Mutating a nanobody against a helical face of ribosomal protein uL10

A protein surface that mixes charged and nonpolar side chains poses an awkward chemical problem: a binder must cover the nonpolar groups while leaving each nearby charge with a partner or with access to water. The site studied here, a largely helical face of the bacterial large ribosomal subunit protein uL10, is such a surface. The binder is a nanobody, the single variable domain of a heavy-chain antibody. All structures and outcomes below are computed, so the verdicts reflect predicted interface quality and not measured affinity.

Target sequence: MRREQKVKEIDALTKRMEAAKAMIFTDYRGMKVSELNELRSKLRKEKSSLKVVKNRLMKLVLKAHGLENLSTYFTGPTALISSESDPVSPAKIVMAFAKDHANLILKGGYLDGSALTANDIDKLSKMPSREELLARALASMSAPATNMAGVLAAIPRKLVYALNAIKESKQQ

Starting nanobody: QVQLQESGGGLVQPGGSLRLSCAASGSDFEYYFLGWYRQPPGKQREWVATISPMGRPIYADSVKGRFAISRDNAKNTVYLQMNDLKPEDTAVYYCNALFDDDDSWGQGTQVTVSS

Co-folded model of the target and the binder:
Amino acid sequence: MRREQKVKEIDALTKRMEAAKAMIFTDYRGMKVSELNELRSKLRKEKSSLKVVKNRLMKLVLKAHGLENLSTYFTGPTALISSESDPVSPAKIVMAFAKDHANLILKGGYLDGSALTANDIDKLSKMPSREELLARALASMSAPATNMAGVLAAIPRKLVYALNAIKESKQQ
Amino acid sequence: QVQLQESGGGLVQPGGSLRLSCAASGSDFEYYFLGWYRQPPGKQREWVATISPMGRPIYADSVKGRFAISRDNAKNTVYLQMNDLKPEDTAVYYCNALFDDDDSWGQGTQVTVSS
């Protein structure tokens, strides 16, 4: 691989790492292509992705970001799982997939500037996801009808006042 | 391997600004990650900022919003603009160039933030 191609791959890895809220590092040696594609599909449904990385290039990116302590995870076949928004959903997917597929082995991860062990990823997988927290919030908003009626009634009145004020000032 | 020379350090009051420069000698400067590290008195060296070969800056949380890294490939130079300096920013600042097997360091420049 020539230096120009290395720089392009390094830039792509750098962009992925900067955009990621969380990263999970896995060993995928011995997994079938069909198994990897199944995992990719599950991750994609939760706005996460899987990328098989060239360890040497990933180590350069980590070193350049002051994360050389993570370089030990990048020995042997490594897949990088990342999410831009939710650290919990990819952890849940990976932990569940690993129980059914012995060849997927967690190495560790990275969350918000901190290295995670495989045990930390397991703990993360047991927390409520962003979607679960949102669903709980929406269910709570639905339960007390009196409170919701007051909020809904206030919104239309504010819109009517705003629209009337604009119409009167401009004869809109 | 590239050779690096830092400059621009000095004494500054809290809230002040400094601009560090690091001149590189050698070929293929455009392929390097260029970074700044610092060693506060009595502490271990810590990462401050990096700029990728494609010009993407990356910062440690402690300096984000106050420091700006940039590079000029035509001059083989990387810069660190340090604004709103605090006493905890006092350190020897080192320039680093990283690509492939080349992990090169400068000699360092002292920055002292004191009232």

Residues are numbered sequentially along each chain, without an antibody numbering scheme. Every mutation is in the binder, and each round is compared with the running best, initially the starting nanobody. Both chains begin with an arginine at position 56.

In the starting model, the binder's CDR1 and CDR2 loops lie along the target stretch from R3 to E18. Binder F33 and L98, together with framework residues Y37 and W47, meet a second target stretch from L60 to G66. Aspartates in CDR1 and CDR3 pair with basic residues of the target.

Round 1 introduces D103Y into CDR3, and the predicted affinity is compromised. Binder D103 forms a salt bridge with target K63, whereas the tyrosine finds no steady partner. Elsewhere, binder F33 loses contact with target V61, and binder R56 gains a salt bridge with target D11. The likely cost is the charge pair with K63, which a neutral ring cannot replace. D103 is retained.

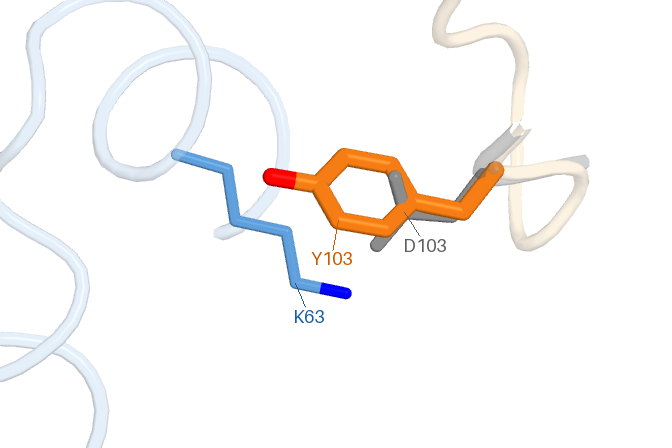
Binder mutation D103Y beside target K63, with the old side chain in gray, the new one in orange and the target in blue. These views use one predicted model apiece and draw its polar contacts as dashes; the text follows the consensus of the predictions, so the two can differ.

Round 2 tests F33I+R56E, a variant predicted to be strongly destabilizing for binding. Before the change, F33 in CDR1 rests against target I10, V61 and A64, while binder R56 in CDR2 pairs with target E18 but also lies against the like-charged K15. The variant cannot be placed on the target with confidence, so its contacts are unknown. A smaller side chain at 33 or an acid near target D11 and E18 could each be harmful, and this round does not separate them. Both mutations are discarded.

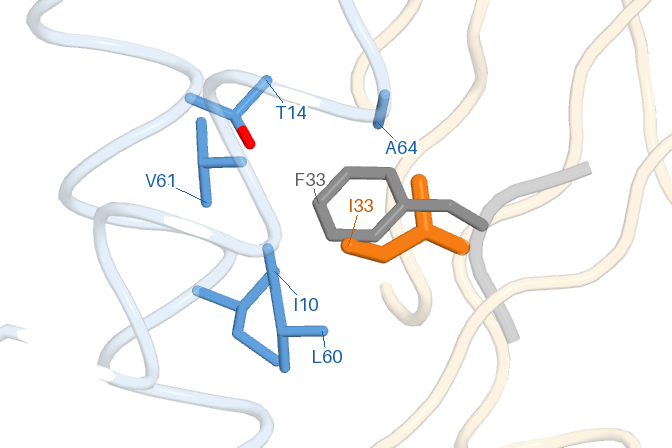
Binder mutation F33I with target I10, T14, L60, V61 and A64.

In round 3, the computed change in binding for D100Y is a large decrease. Binder D100, in CDR3, forms salt bridges with target K6 and R56, and with tyrosine there the model settles on no reliable binding arrangement. The mutation removes a negative charge from between basic side chains and adds considerable bulk, either of which could explain the result. The aspartate stays.

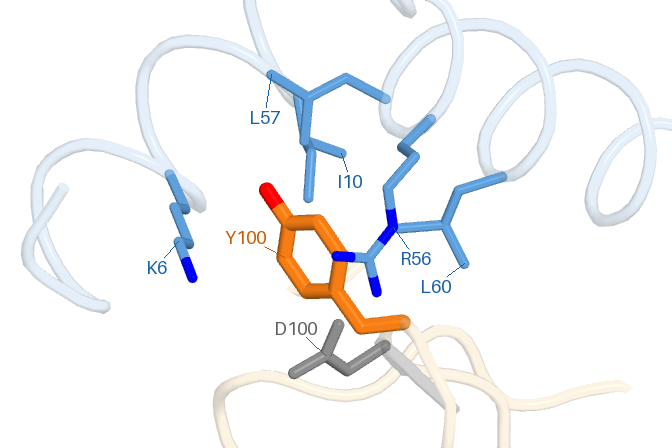
Binder mutation D100Y with target K6, I10, R56, L57 and L60.

With M54Y+R56N in CDR2, the round 4 binder is predicted to hold the target more loosely. Y54 contacts target V7 and D11, just as the methionine does. N56 gives up the arginine's contacts with target K15 and E18 and makes no lasting ones of its own, and binder F33 loses target V61. The disengaged position 56 is a plausible cause, although a cost from the rigid tyrosine cannot be excluded. The running best is unchanged.

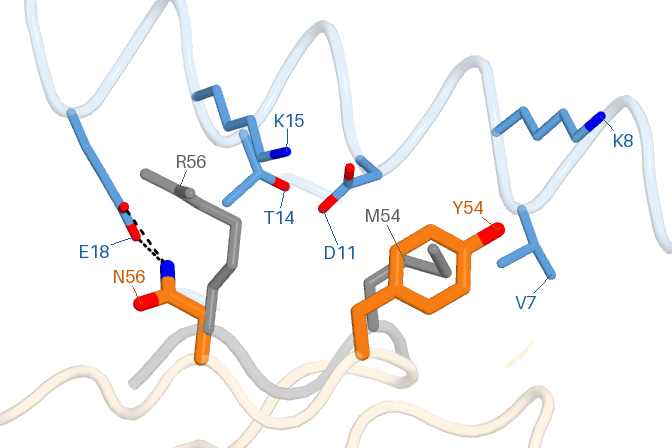
Binder mutations M54Y+R56N with target V7, K8, D11, T14, K15 and E18.

Round 5 combines S52F+L98I, and the modelled affinity is severely compromised. S52 in CDR2 only grazes target D11, while L98 in CDR3 sits against target L60, K63 and A64. The variant yields no trustworthy complex to inspect. Phenylalanine may be too large for the space beside D11, or isoleucine, which branches closer to the backbone, may fit poorly in place of leucine. Neither can be blamed individually, and neither is kept.

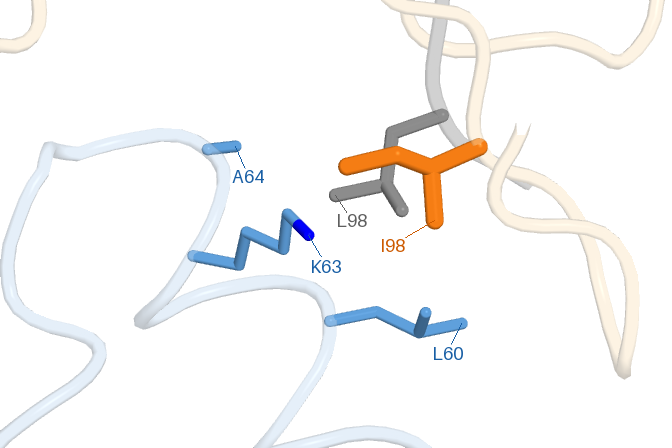
Binder mutation L98I with target L60, K63 and A64.

The round 6 variant, R56T, is predicted to stabilize binding. The binder's arginine had combined a salt bridge to target E18 with an unfavorable approach to target K15. Threonine instead forms a hydrogen bond to target D11 and packs against T14. The gain comes even though this model also lacks the salt bridge from binder D100 to target R56. Relief of repulsion probably helps, but the asparagine of round 4 also removed the charge, so threonine's ability to engage the helix may matter too. R56T enters the running best.

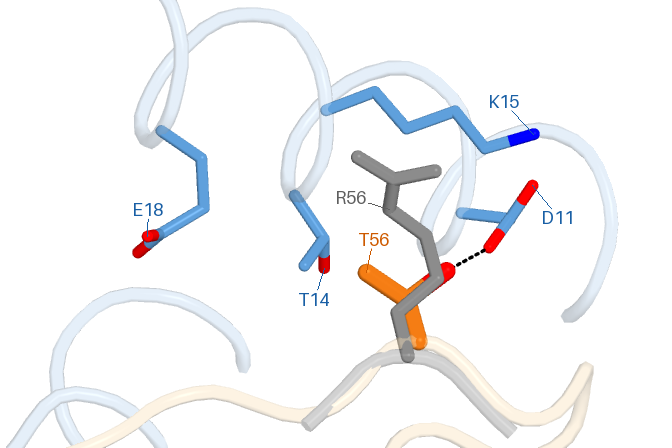
Binder mutation R56T with target D11, T14, K15 and E18.

For S52T in round 7, the predicted change in binding is an increase. Where serine hardly reaches target D11, threonine forms a hydrogen bond to it and packs against target T14. The neighbors adjust: binder T56 and I58 leave T14, T56 now contacts target K15, and M54 reaches target K8. The added methyl group plausibly fills a small gap and holds the hydroxyl toward D11. S52T is carried forward with R56T.

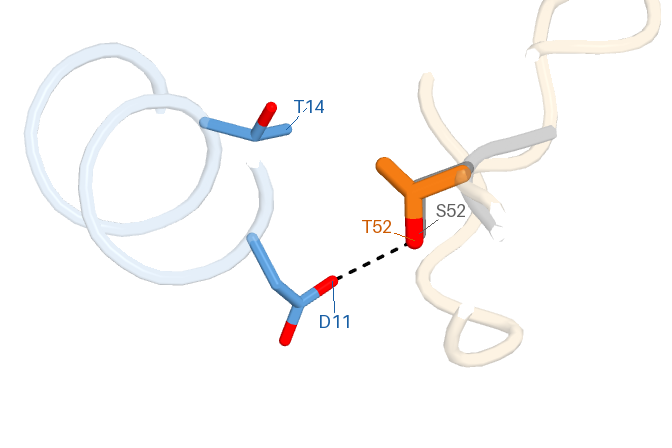
Binder mutation S52T with target D11 and T14.

With M54L in round 8, the binder is expected to bind about as tightly as before. Leucine covers target V7, K8 and D11, the same residues as methionine. This suggests that the position supplies general nonpolar contact, with no special need for methionine's sulfur or flexibility. With no clear gain, M54 remains.

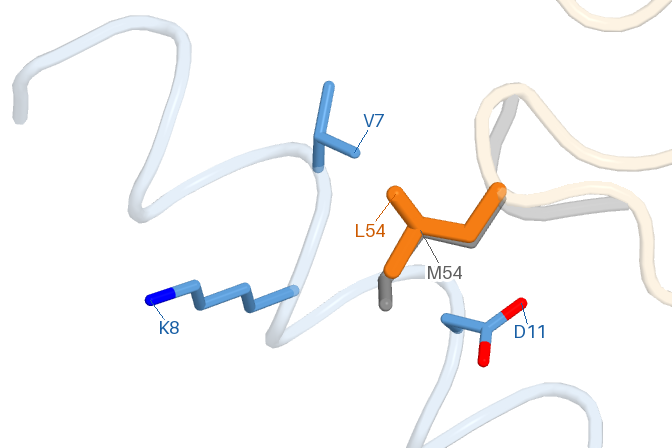
Binder mutation M54L with target V7, K8 and D11.

Introduced into CDR3 in round 9, F99V lowers the predicted affinity. In the running best, the phenylalanine lies against target R3 and K6. Valine makes no consistent contact with the target, and binder F33 again loses target V61. Valine is probably too short to pack against these long basic side chains, and it has no charge with which to attract them. The mutation is dropped.

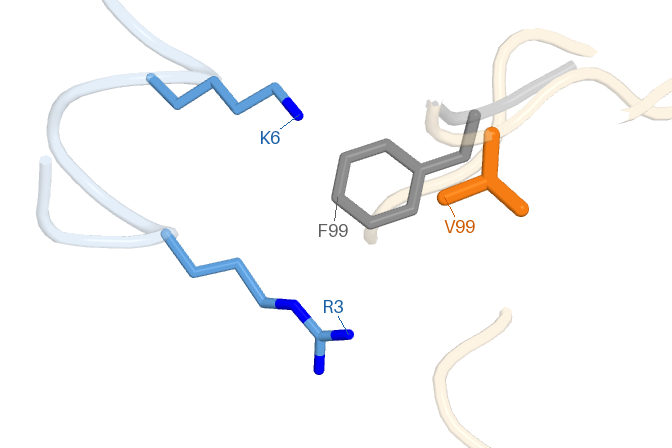
Binder mutation F99V with target R3 and K6.

Round 10 tests D100E, which is computed to be essentially neutral for binding. In the model of the running best, D100 again bridges target K6 and R56. Glutamate keeps only the salt bridge to K6, and binder F99 loses its contact with K6. Set beside D100Y, this suggests that an acidic side chain matters more here than its exact length or full set of partners. The running best keeps D100.

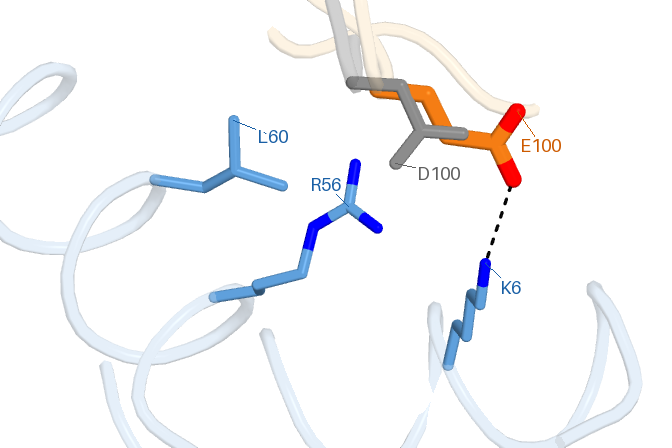
Binder mutation D100E with target K6, R56 and L60.

In round 11, I58M+F99D brings an increase in predicted binding. M58 in CDR2 preserves the isoleucine's contacts with target E18 and H65 and extends to M17. D99 replaces the phenylalanine's packing against target R3 and K6 with salt bridges to them. Binder F33 and T50 gain contact with target H65, and binder D28 packs against R3, while W47 loses its hydrogen bond to the backbone of target A64.

Both mutations make chemical sense, since methionine reaches farther and aspartate offers the complementary charge that valine lacked. Neither is tested alone, however, so the credit belongs to the pair. Both join the running best.

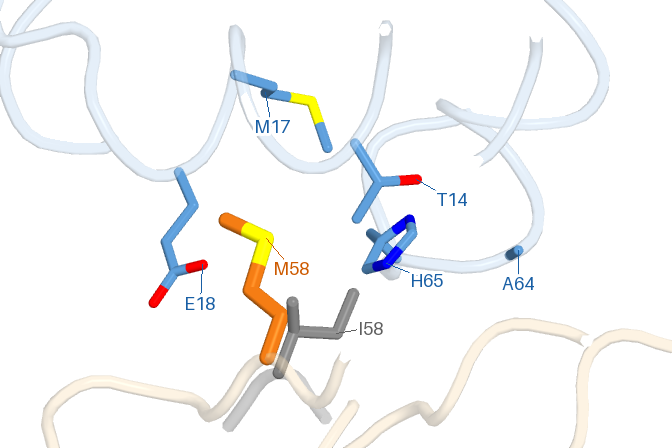
Binder mutation I58M with target T14, M17, E18, A64 and H65.

Once T50K is introduced into CDR2 in round 12, the binder is predicted to bind far more loosely. Lysine keeps the threonine's packing on target A64 and the hydrogen bond to its backbone, but loses target H65. Binder F33 and W47 also lose H65, and Y37 loses its hydrogen bond to the backbone of target K63. A new contact between binder M58 and target T14 does not compensate. The spread of losses suggests that a long, charged side chain disturbs a closely fitted region. T50 is retained.

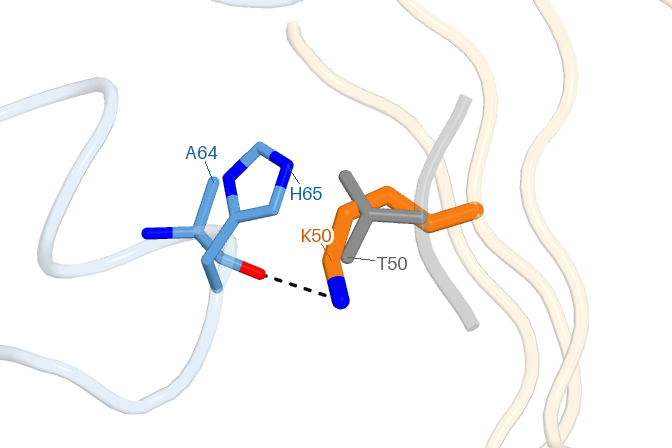
Binder mutation T50K with target A64 and H65.

Round 13 introduces T56I, and the modelled affinity is reduced. Isoleucine touches target D11 and K15 but has no hydroxyl to continue the threonine's hydrogen bond to D11. Binder T52 loses its own hydrogen bond to D11, and P53 loses contact with target I10. Because both side chains are uncharged and branch at the same carbon, the comparison points to the hydroxyl, and perhaps the smaller size, as threonine's advantage. T56 stays.

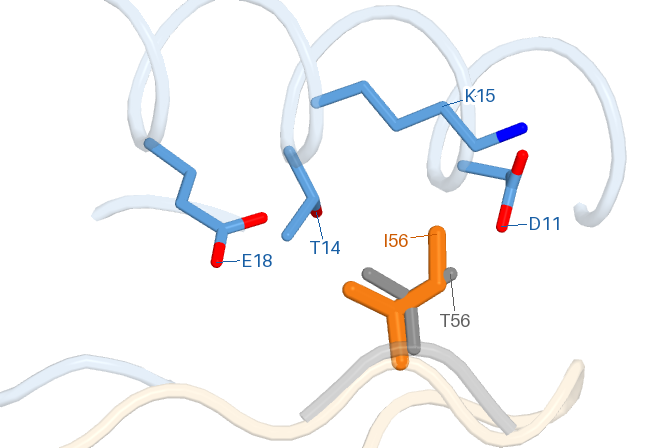
Binder mutation T56I with target D11, T14, K15 and E18.

The round 14 variant, Y31G+D100S, is predicted to destabilize binding. Y31 in CDR1 lies against target R3 and V7, whereas glycine makes only a marginal contact with R3. S100 offers a hydrogen bond to target K6 in place of the aspartate's salt bridges to target K6 and R56. Binder D99 also loses its salt bridges to R3 and K6, and D28 no longer packs against R3. The hold on this basic cluster appears to weaken as a whole, though the mutations' separate shares are unknown. Neither is kept.

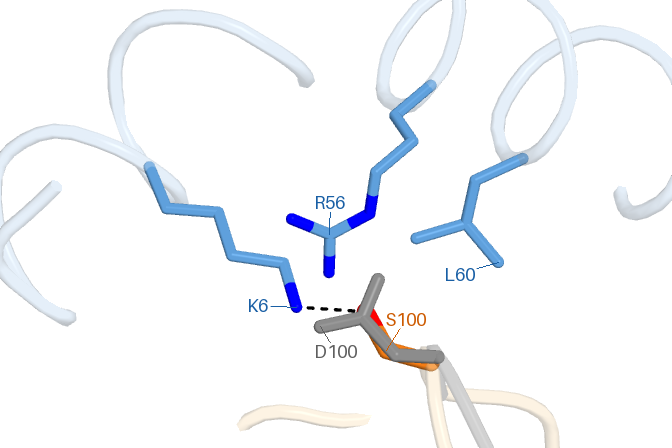
Binder mutation D100S with target K6, R56 and L60.

For F33I alone in round 15, the computed change in binding is a decrease. Phenylalanine now spans target I10, L60, V61, A64 and H65, and isoleucine no longer reaches V61 or H65. Binder P53 loses target I10, and D99 loses its salt bridge to target R3. New contacts from binder Y37 to the target A64 backbone, binder K64 to target E18 and binder D103 to target K63 do not offset this. The broad ring seems to fill the patch better. F33I may therefore have contributed in round 2, although that background was different. F33 is retained.

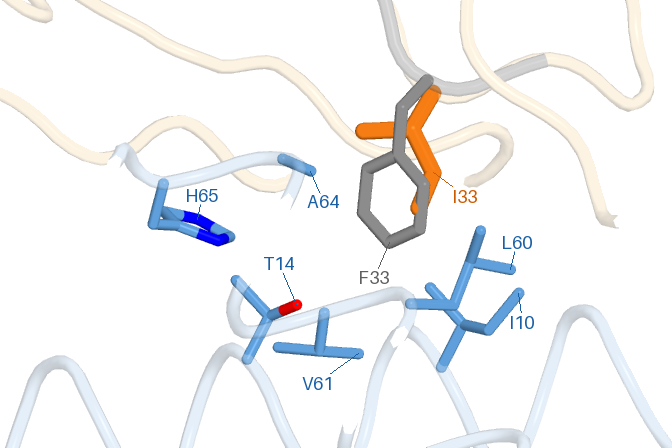
Binder mutation F33I with target I10, T14, L60, V61, A64 and H65.

The best design overall is the one from round 11, which carries S52T+R56T+I58M+F99D. It is predicted to bind far better than the starting nanobody, and its interface is modelled with confidence.

Final nanobody: QVQLQESGGGLVQPGGSLRLSCAASGSDFEYYFLGWYRQPPGKQREWVATITPMGTPMYADSVKGRFAISRDNAKNTVYLQMNDLKPEDTAVYYCNALDDDDDSWGQGTQVTVSS

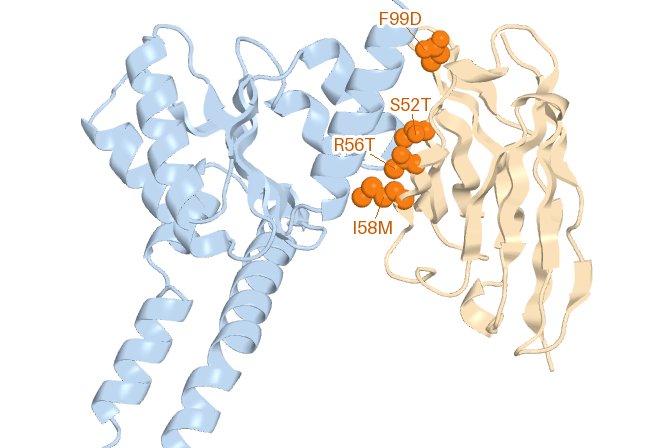
The whole final complex, with the target in pale blue, the binder in pale orange and the side chains that differ from the start as orange spheres.

For this target, the predictions favor a closely fitted core flanked by matched polar groups. The core is best served by a broad aromatic at binder position 33, covering target I10, L60, V61, A64 and H65, and a compact threonine at 50 beside A64. Binder Y31, Y37, W47 and L98 provide supporting contacts, though none is varied alone. Around target D11, the preference is for threonines at 52 and 56, which supply hydroxyl groups along with modest packing. Position 54 accepts methionine or leucine.

Facing target R3, K6, R56 and K63, the predictions favor acidic side chains: aspartate or glutamate at binder position 100, aspartate at 103 and, as tested together with methionine at 58, aspartate at 99. They weigh against replacing the acids at 100 or 103 with tyrosine, placing lysine at 50 or arginine at 56, removing the hydroxyl at 56, and putting smaller aliphatic side chains at 33 or 99.